# Side-chain swaps in a nanobody against a DUF6854 protein

The target, a DUF6854 domain-containing protein from Reyranella: MTVTVVTRWTTPDAAASTAIAKRSKALWMKNGALDVRLNQIFTGPDTGNWLFIVVFADMAAYAKSFSTVSGSPDLQALLAENAKVGAVMHERMLLVGADI

The starting nanobody (VHH), numbered sequentially along its chain: DVQLVESGGGVVQPGGSLRLSCVASGYTLSNYEVGWYRQAPGKEREKVAHILFSTAIDYADSAKGRFTISRDESKNTVYLQMNSLRPEDTAAYYCRAASPDTFAVYWGQGTLVTVSS

The site centers on a helical stretch of the target that includes Met59, Tyr62, Ala63, Lys64, Phe66 and Ser67. Around it lie loop residues Ser70 and Gly71, helical Leu75 and Leu79, and strand residues Met89, Arg92 and Leu94. All structures and outcomes here are predictions, so real binding could differ. Each step makes one swap in the running best, which begins as the starting nanobody.

## Step 1: F53M

Problem: How does the design fare when Phe53 in the binder's CDR2 becomes methionine?

Solution: F53M underperforms in silico. Phe53 rests against target Met59 and Leu94, whereas the variant has no reliably modelled pose. A flat, rigid ring may suit this hydrophobic patch better than a flexible chain.

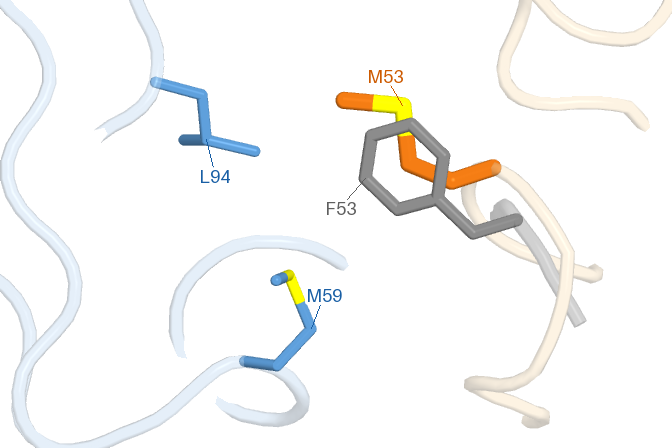
F53M laid onto the earlier pose by target Met59 and Leu94, with the old side chain gray, the new one orange and target residues blue. Throughout, dashed lines are the polar contacts of just the one model drawn; the description keeps to bonds found in a majority of the models.

## Step 2: S99H

Problem: What happens when Ser99 in CDR3 becomes histidine?

Solution: The swap is a predicted loss. Ser99 only grazes target Phe66, and with histidine the docking becomes uncertain. So faint a contact explains little, though the loop may need a small residue here.

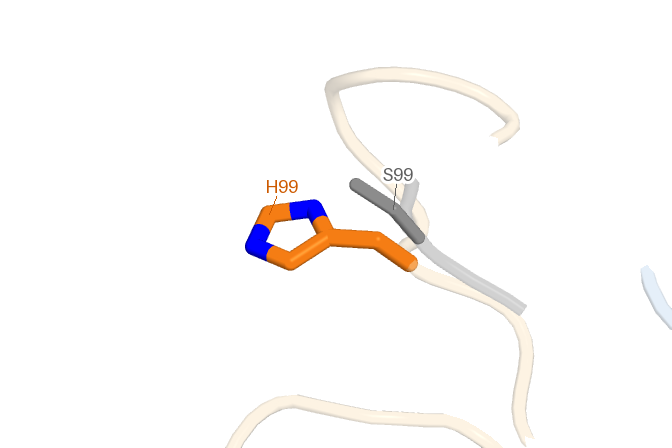
S99H, with no target residue near enough to draw.

## Step 3: L52R

Problem: Arginine replaces Leu52 in CDR2. What follows?

Solution: L52R scores below the running best and yields no dependable pose. Leu52 lies against target Tyr62 and Ala63, a largely nonpolar surface that probably accommodates a long, charged side chain poorly.

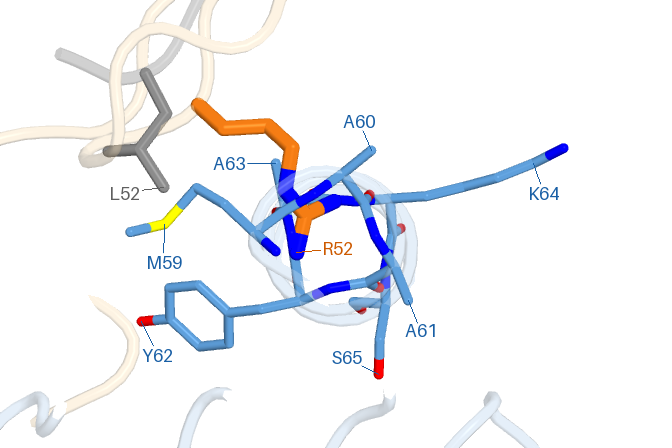
L52R laid onto the earlier pose, beside the target stretch from Met59 to Ser65.

## Step 4: R96K

Problem: What is the effect of lysine in place of Arg96 in CDR3?

Solution: It is computed to be unfavorable. Arg96 hydrogen-bonds to the backbone of target Ser67 and Ser70 and to the Ser70 side chain, while the lysine variant cannot be placed with confidence. Lysine keeps the charge, so the branched array of donors on arginine is probably what matters.

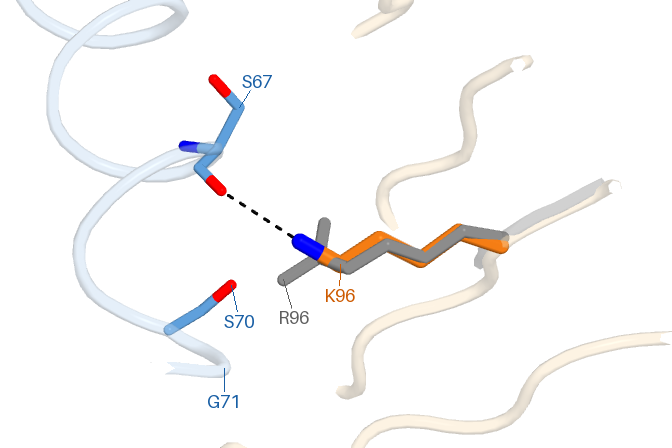
R96K with target Ser67, Ser70 and Gly71.

## Step 5: S99P

Problem: How does proline do in place of Ser99 in CDR3?

Solution: S99P underperforms in silico. Serine's light touch on target Phe66 gives way to an uncertain pose. Proline restricts the backbone and, like histidine, removes the small hydroxyl side chain, so it may disturb the loop's shape.

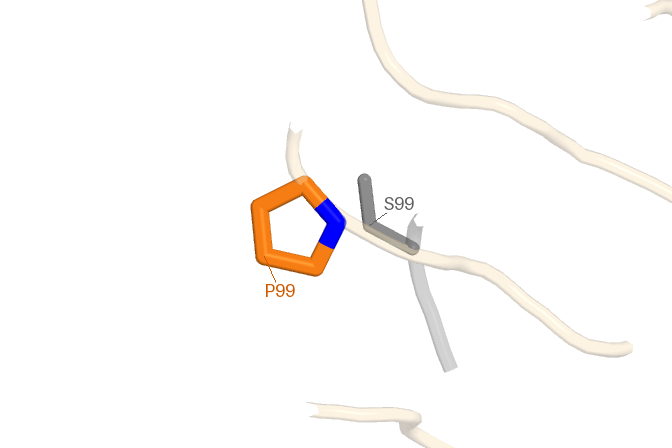
S99P, with no target residue within drawing range.

## Step 6: D101N

Problem: Asp101 in CDR3 becomes its neutral counterpart, asparagine. What is the result?

Solution: The result is a predicted loss, with no trustworthy pose. Asp101 merely brushes target Met89 and Arg92, and these contacts do not account for the outcome.

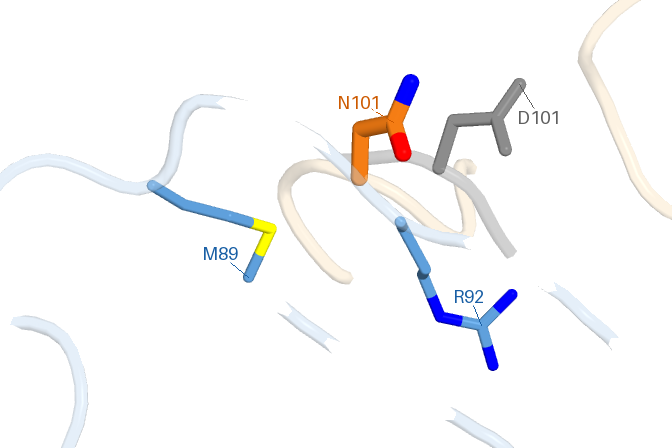
D101N with target Met89 and Arg92.

## Step 7: S99M

Problem: What does methionine do in place of Ser99 in CDR3?

Solution: S99M scores below the running best, again leaving the docking unresolved. Histidine, proline and methionine differ widely, which suggests that serine matters for the loop itself more than for its marginal contact with target Phe66.

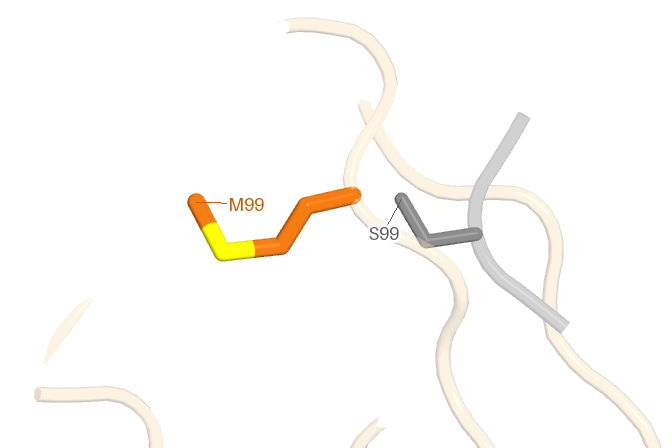
S99M, with no target residue close enough to show.

## Step 8: F103L

Problem: How does the design respond when Phe103 in CDR3 becomes leucine?

Solution: F103L outperforms the running best in silico by a wide margin and is carried forward. Phe103 contacts target Trp28, Phe66, Leu75, Leu79, Met89 and Arg92, of which leucine retains Phe66, Leu79 and Arg92. Binder Glu33 also shifts its hydrogen bond from the side chain of target Ser67 to its backbone. The smaller leucine may seat more comfortably, showing that touching more residues need not mean fitting better.

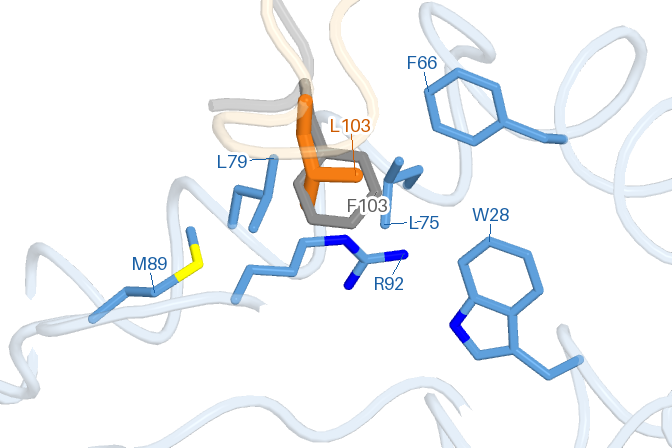
F103L with target Trp28, Phe66, Leu75, Leu79, Met89 and Arg92.

## Step 9: P100I

Problem: With Leu103 in place, what happens when Pro100 in CDR3 becomes isoleucine?

Solution: This is a large predicted gain, and it joins the running best. Like proline, Ile100 packs against target Phe66 and makes a backbone hydrogen bond to Arg92, but it also reaches Tyr62. Its branched hydrocarbon plausibly covers the aromatic pair more fully.

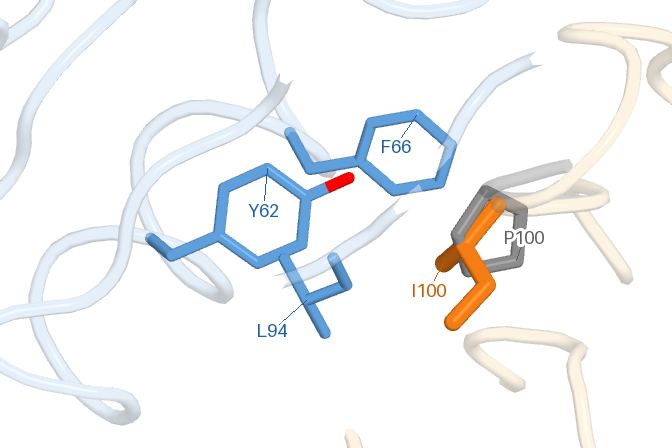
P100I with target Tyr62, Phe66 and Leu94.

## Step 10: T55E

Problem: Glutamate replaces Thr55 in CDR2. How does this turn out?

Solution: T55E is computed to be strongly unfavorable. Thr55 has no consistent contact with the target, yet the variant lacks a credible pose. The contacts offer no explanation, although an effect on CDR2's shape is possible.

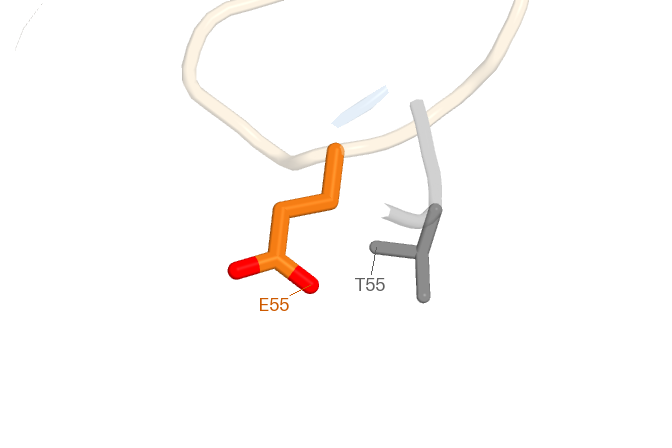
T55E laid onto the earlier pose, with no target residue near enough to draw.

## Step 11: D58L

Problem: What comes of exchanging Asp58 in CDR2 for leucine?

Solution: D58L scores far below the running best. Asp58 just skims target Lys64, while leucine presses against Ala63 and Lys64, and binder Lys47 gains a hydrogen bond to the Ser67 backbone. However, binder Glu33 loses its own bond to that backbone, and both Glu33 and His50 lose Ala63. The new packing may displace its neighbors, and any attraction between aspartate and Lys64 is gone.

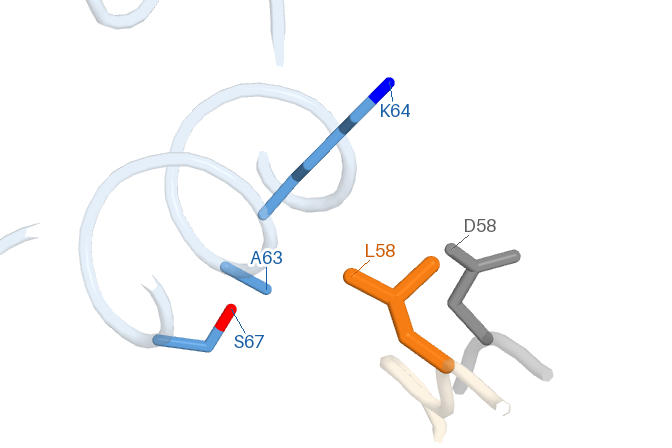
D58L with target Ala63, Lys64 and Ser67.

## Step 12: E33I

Problem: How does isoleucine compare with Glu33 in CDR1?

Solution: The two are about level in silico, so the running best stands. Ile33 keeps glutamate's packing on target Ala63, Phe66 and Ser67 but lacks its hydrogen bond to the Ser67 backbone, and binder Leu103 picks up Met89. That bond seems dispensable, or offset by nonpolar contact.

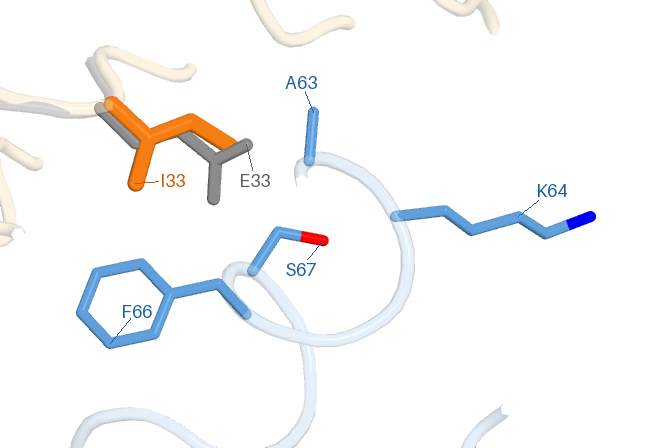
E33I with target Ala63, Lys64, Phe66 and Ser67.

## Step 13: E33L

Problem: How does leucine compare with the same Glu33?

Solution: E33L is a predicted gain and enters the running best. Leu33 lies against target Phe66 and Ser67, giving up Ala63 and the hydrogen bond. Binder Leu52 gains target Met59, while binder His50 loses Ser67. Since isoleucine only ties with glutamate, leucine's shape probably counts as well as its hydrophobicity.

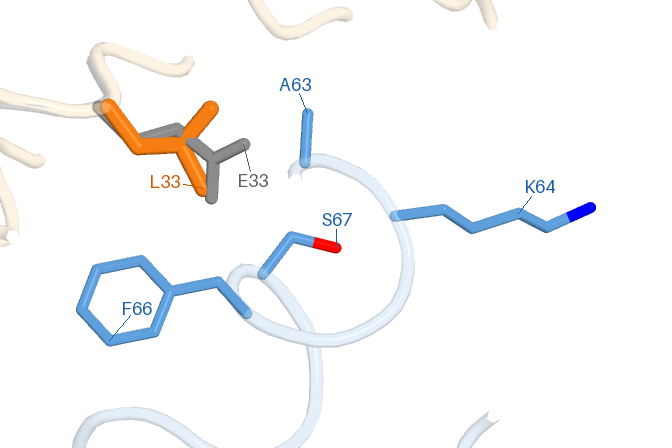
E33L with target Ala63, Lys64, Phe66 and Ser67.

## Step 14: H50L

Problem: What happens if His50 in CDR2 becomes leucine?

Solution: H50L underperforms in silico. His50 sits against target Ala63 and Lys64, whereas leucine contacts Ser67 instead, and binder Leu33 takes up Ala63. The flat, polar ring may suit this partly polar stretch of helix better.

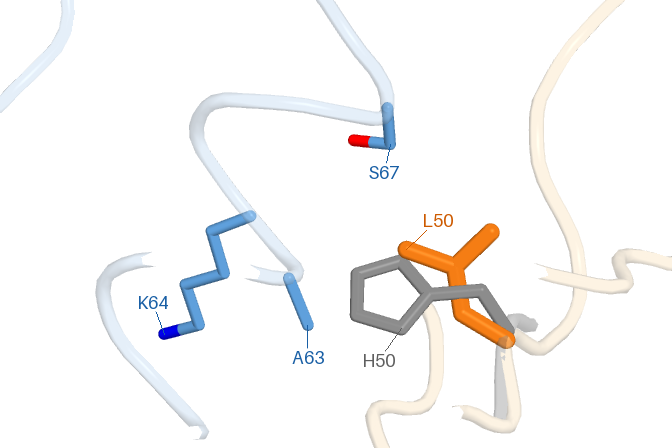
H50L with target Ala63, Lys64 and Ser67.

## Step 15: D101R

Problem: Arginine reverses the charge of Asp101 in CDR3. What is the effect?

Solution: The swap is computed to be roughly neutral and is not kept. Either residue makes only glancing contact with target Arg92, so a salt bridge is unlikely to be important. The earlier loss with asparagine, in a different background, remains unexplained.

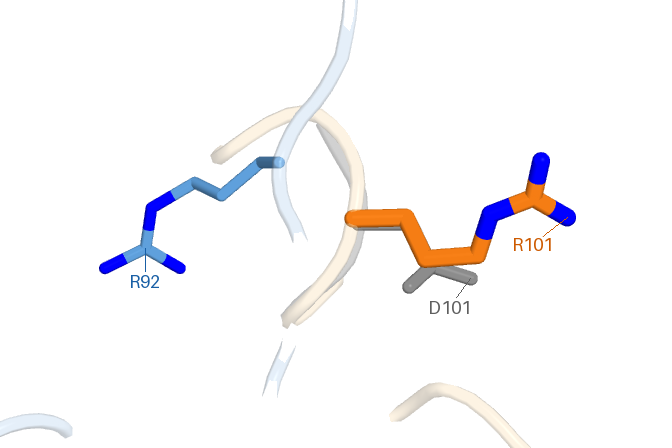
D101R with target Arg92.

## Step 16: L33D

Problem: How does the design fare when Leu33 in CDR1 becomes aspartate?

Solution: L33D is a large predicted loss. Asp33 still contacts target Phe66 and Ser67. Binder Tyr37 gains a hydrogen bond to the Ser67 backbone and His50 regains Ser67, but Leu52 loses target Met59. Aspartate likely holds its charge against the Phe66 ring, while the longer glutamate can offer some hydrocarbon and reach a hydrogen-bond partner.

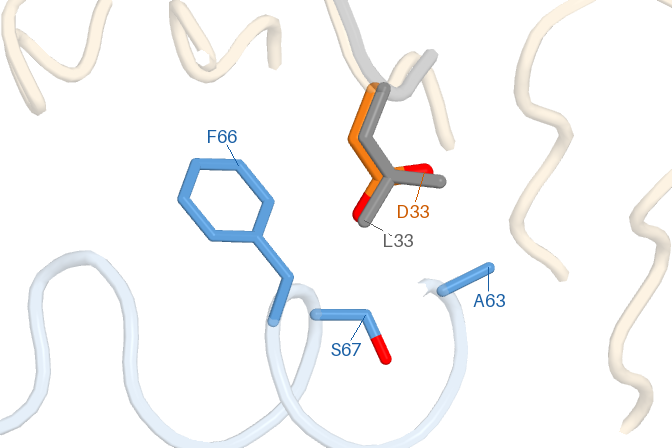
L33D with target Ala63, Phe66 and Ser67.

## The overall best: E33L+P100I+F103L

This design scores far above the starting nanobody and has a confidently predicted interface.

Its sequence: DVQLVESGGGVVQPGGSLRLSCVASGYTLSNYLVGWYRQAPGKEREKVAHILFSTAIDYADSAKGRFTISRDESKNTVYLQMNSLRPEDTAAYYCRAASIDTLAVYWGQGTLVTVSS

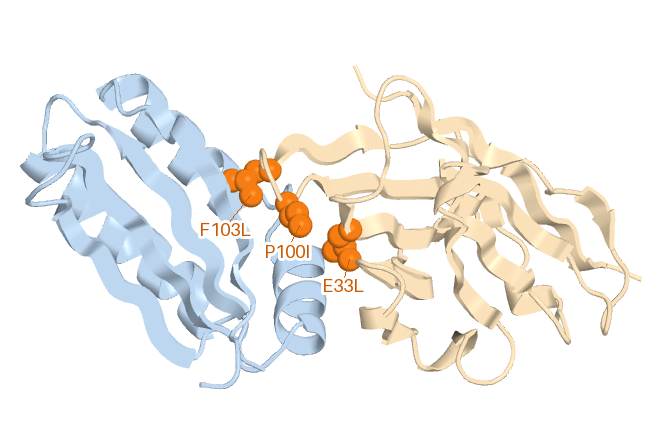
The final complex, with the target pale blue, the binder pale orange and the side chains changed from the start as orange spheres.

## What this target wants from a binder

The predictions favor well-fitted aliphatic side chains around target Phe66: leucine at binder position 33, isoleucine at 100, which also reaches Tyr62, and leucine at 103, which extends to Leu79 and Arg92. In CDR2, they favor Leu52 against target Met59, Tyr62 and Ala63, the Phe53 ring against Met59, and His50 beside Ala63 and Lys64.

The modelled hydrogen bonds run from binder Arg96 to target Ser70, from the Ile100 backbone to Arg92, and from framework Lys47, which is untested, to Ser67. Arginine is preferred over lysine at 96.

The predictions disfavor aspartate at 33, arginine at 52, leucine at 50 or 58, and the bulkier phenylalanine at 103. They also favor retaining binder Ser99 and Thr55 despite their scant target contact, while position 101 tolerates aspartate or arginine but gives no support to asparagine.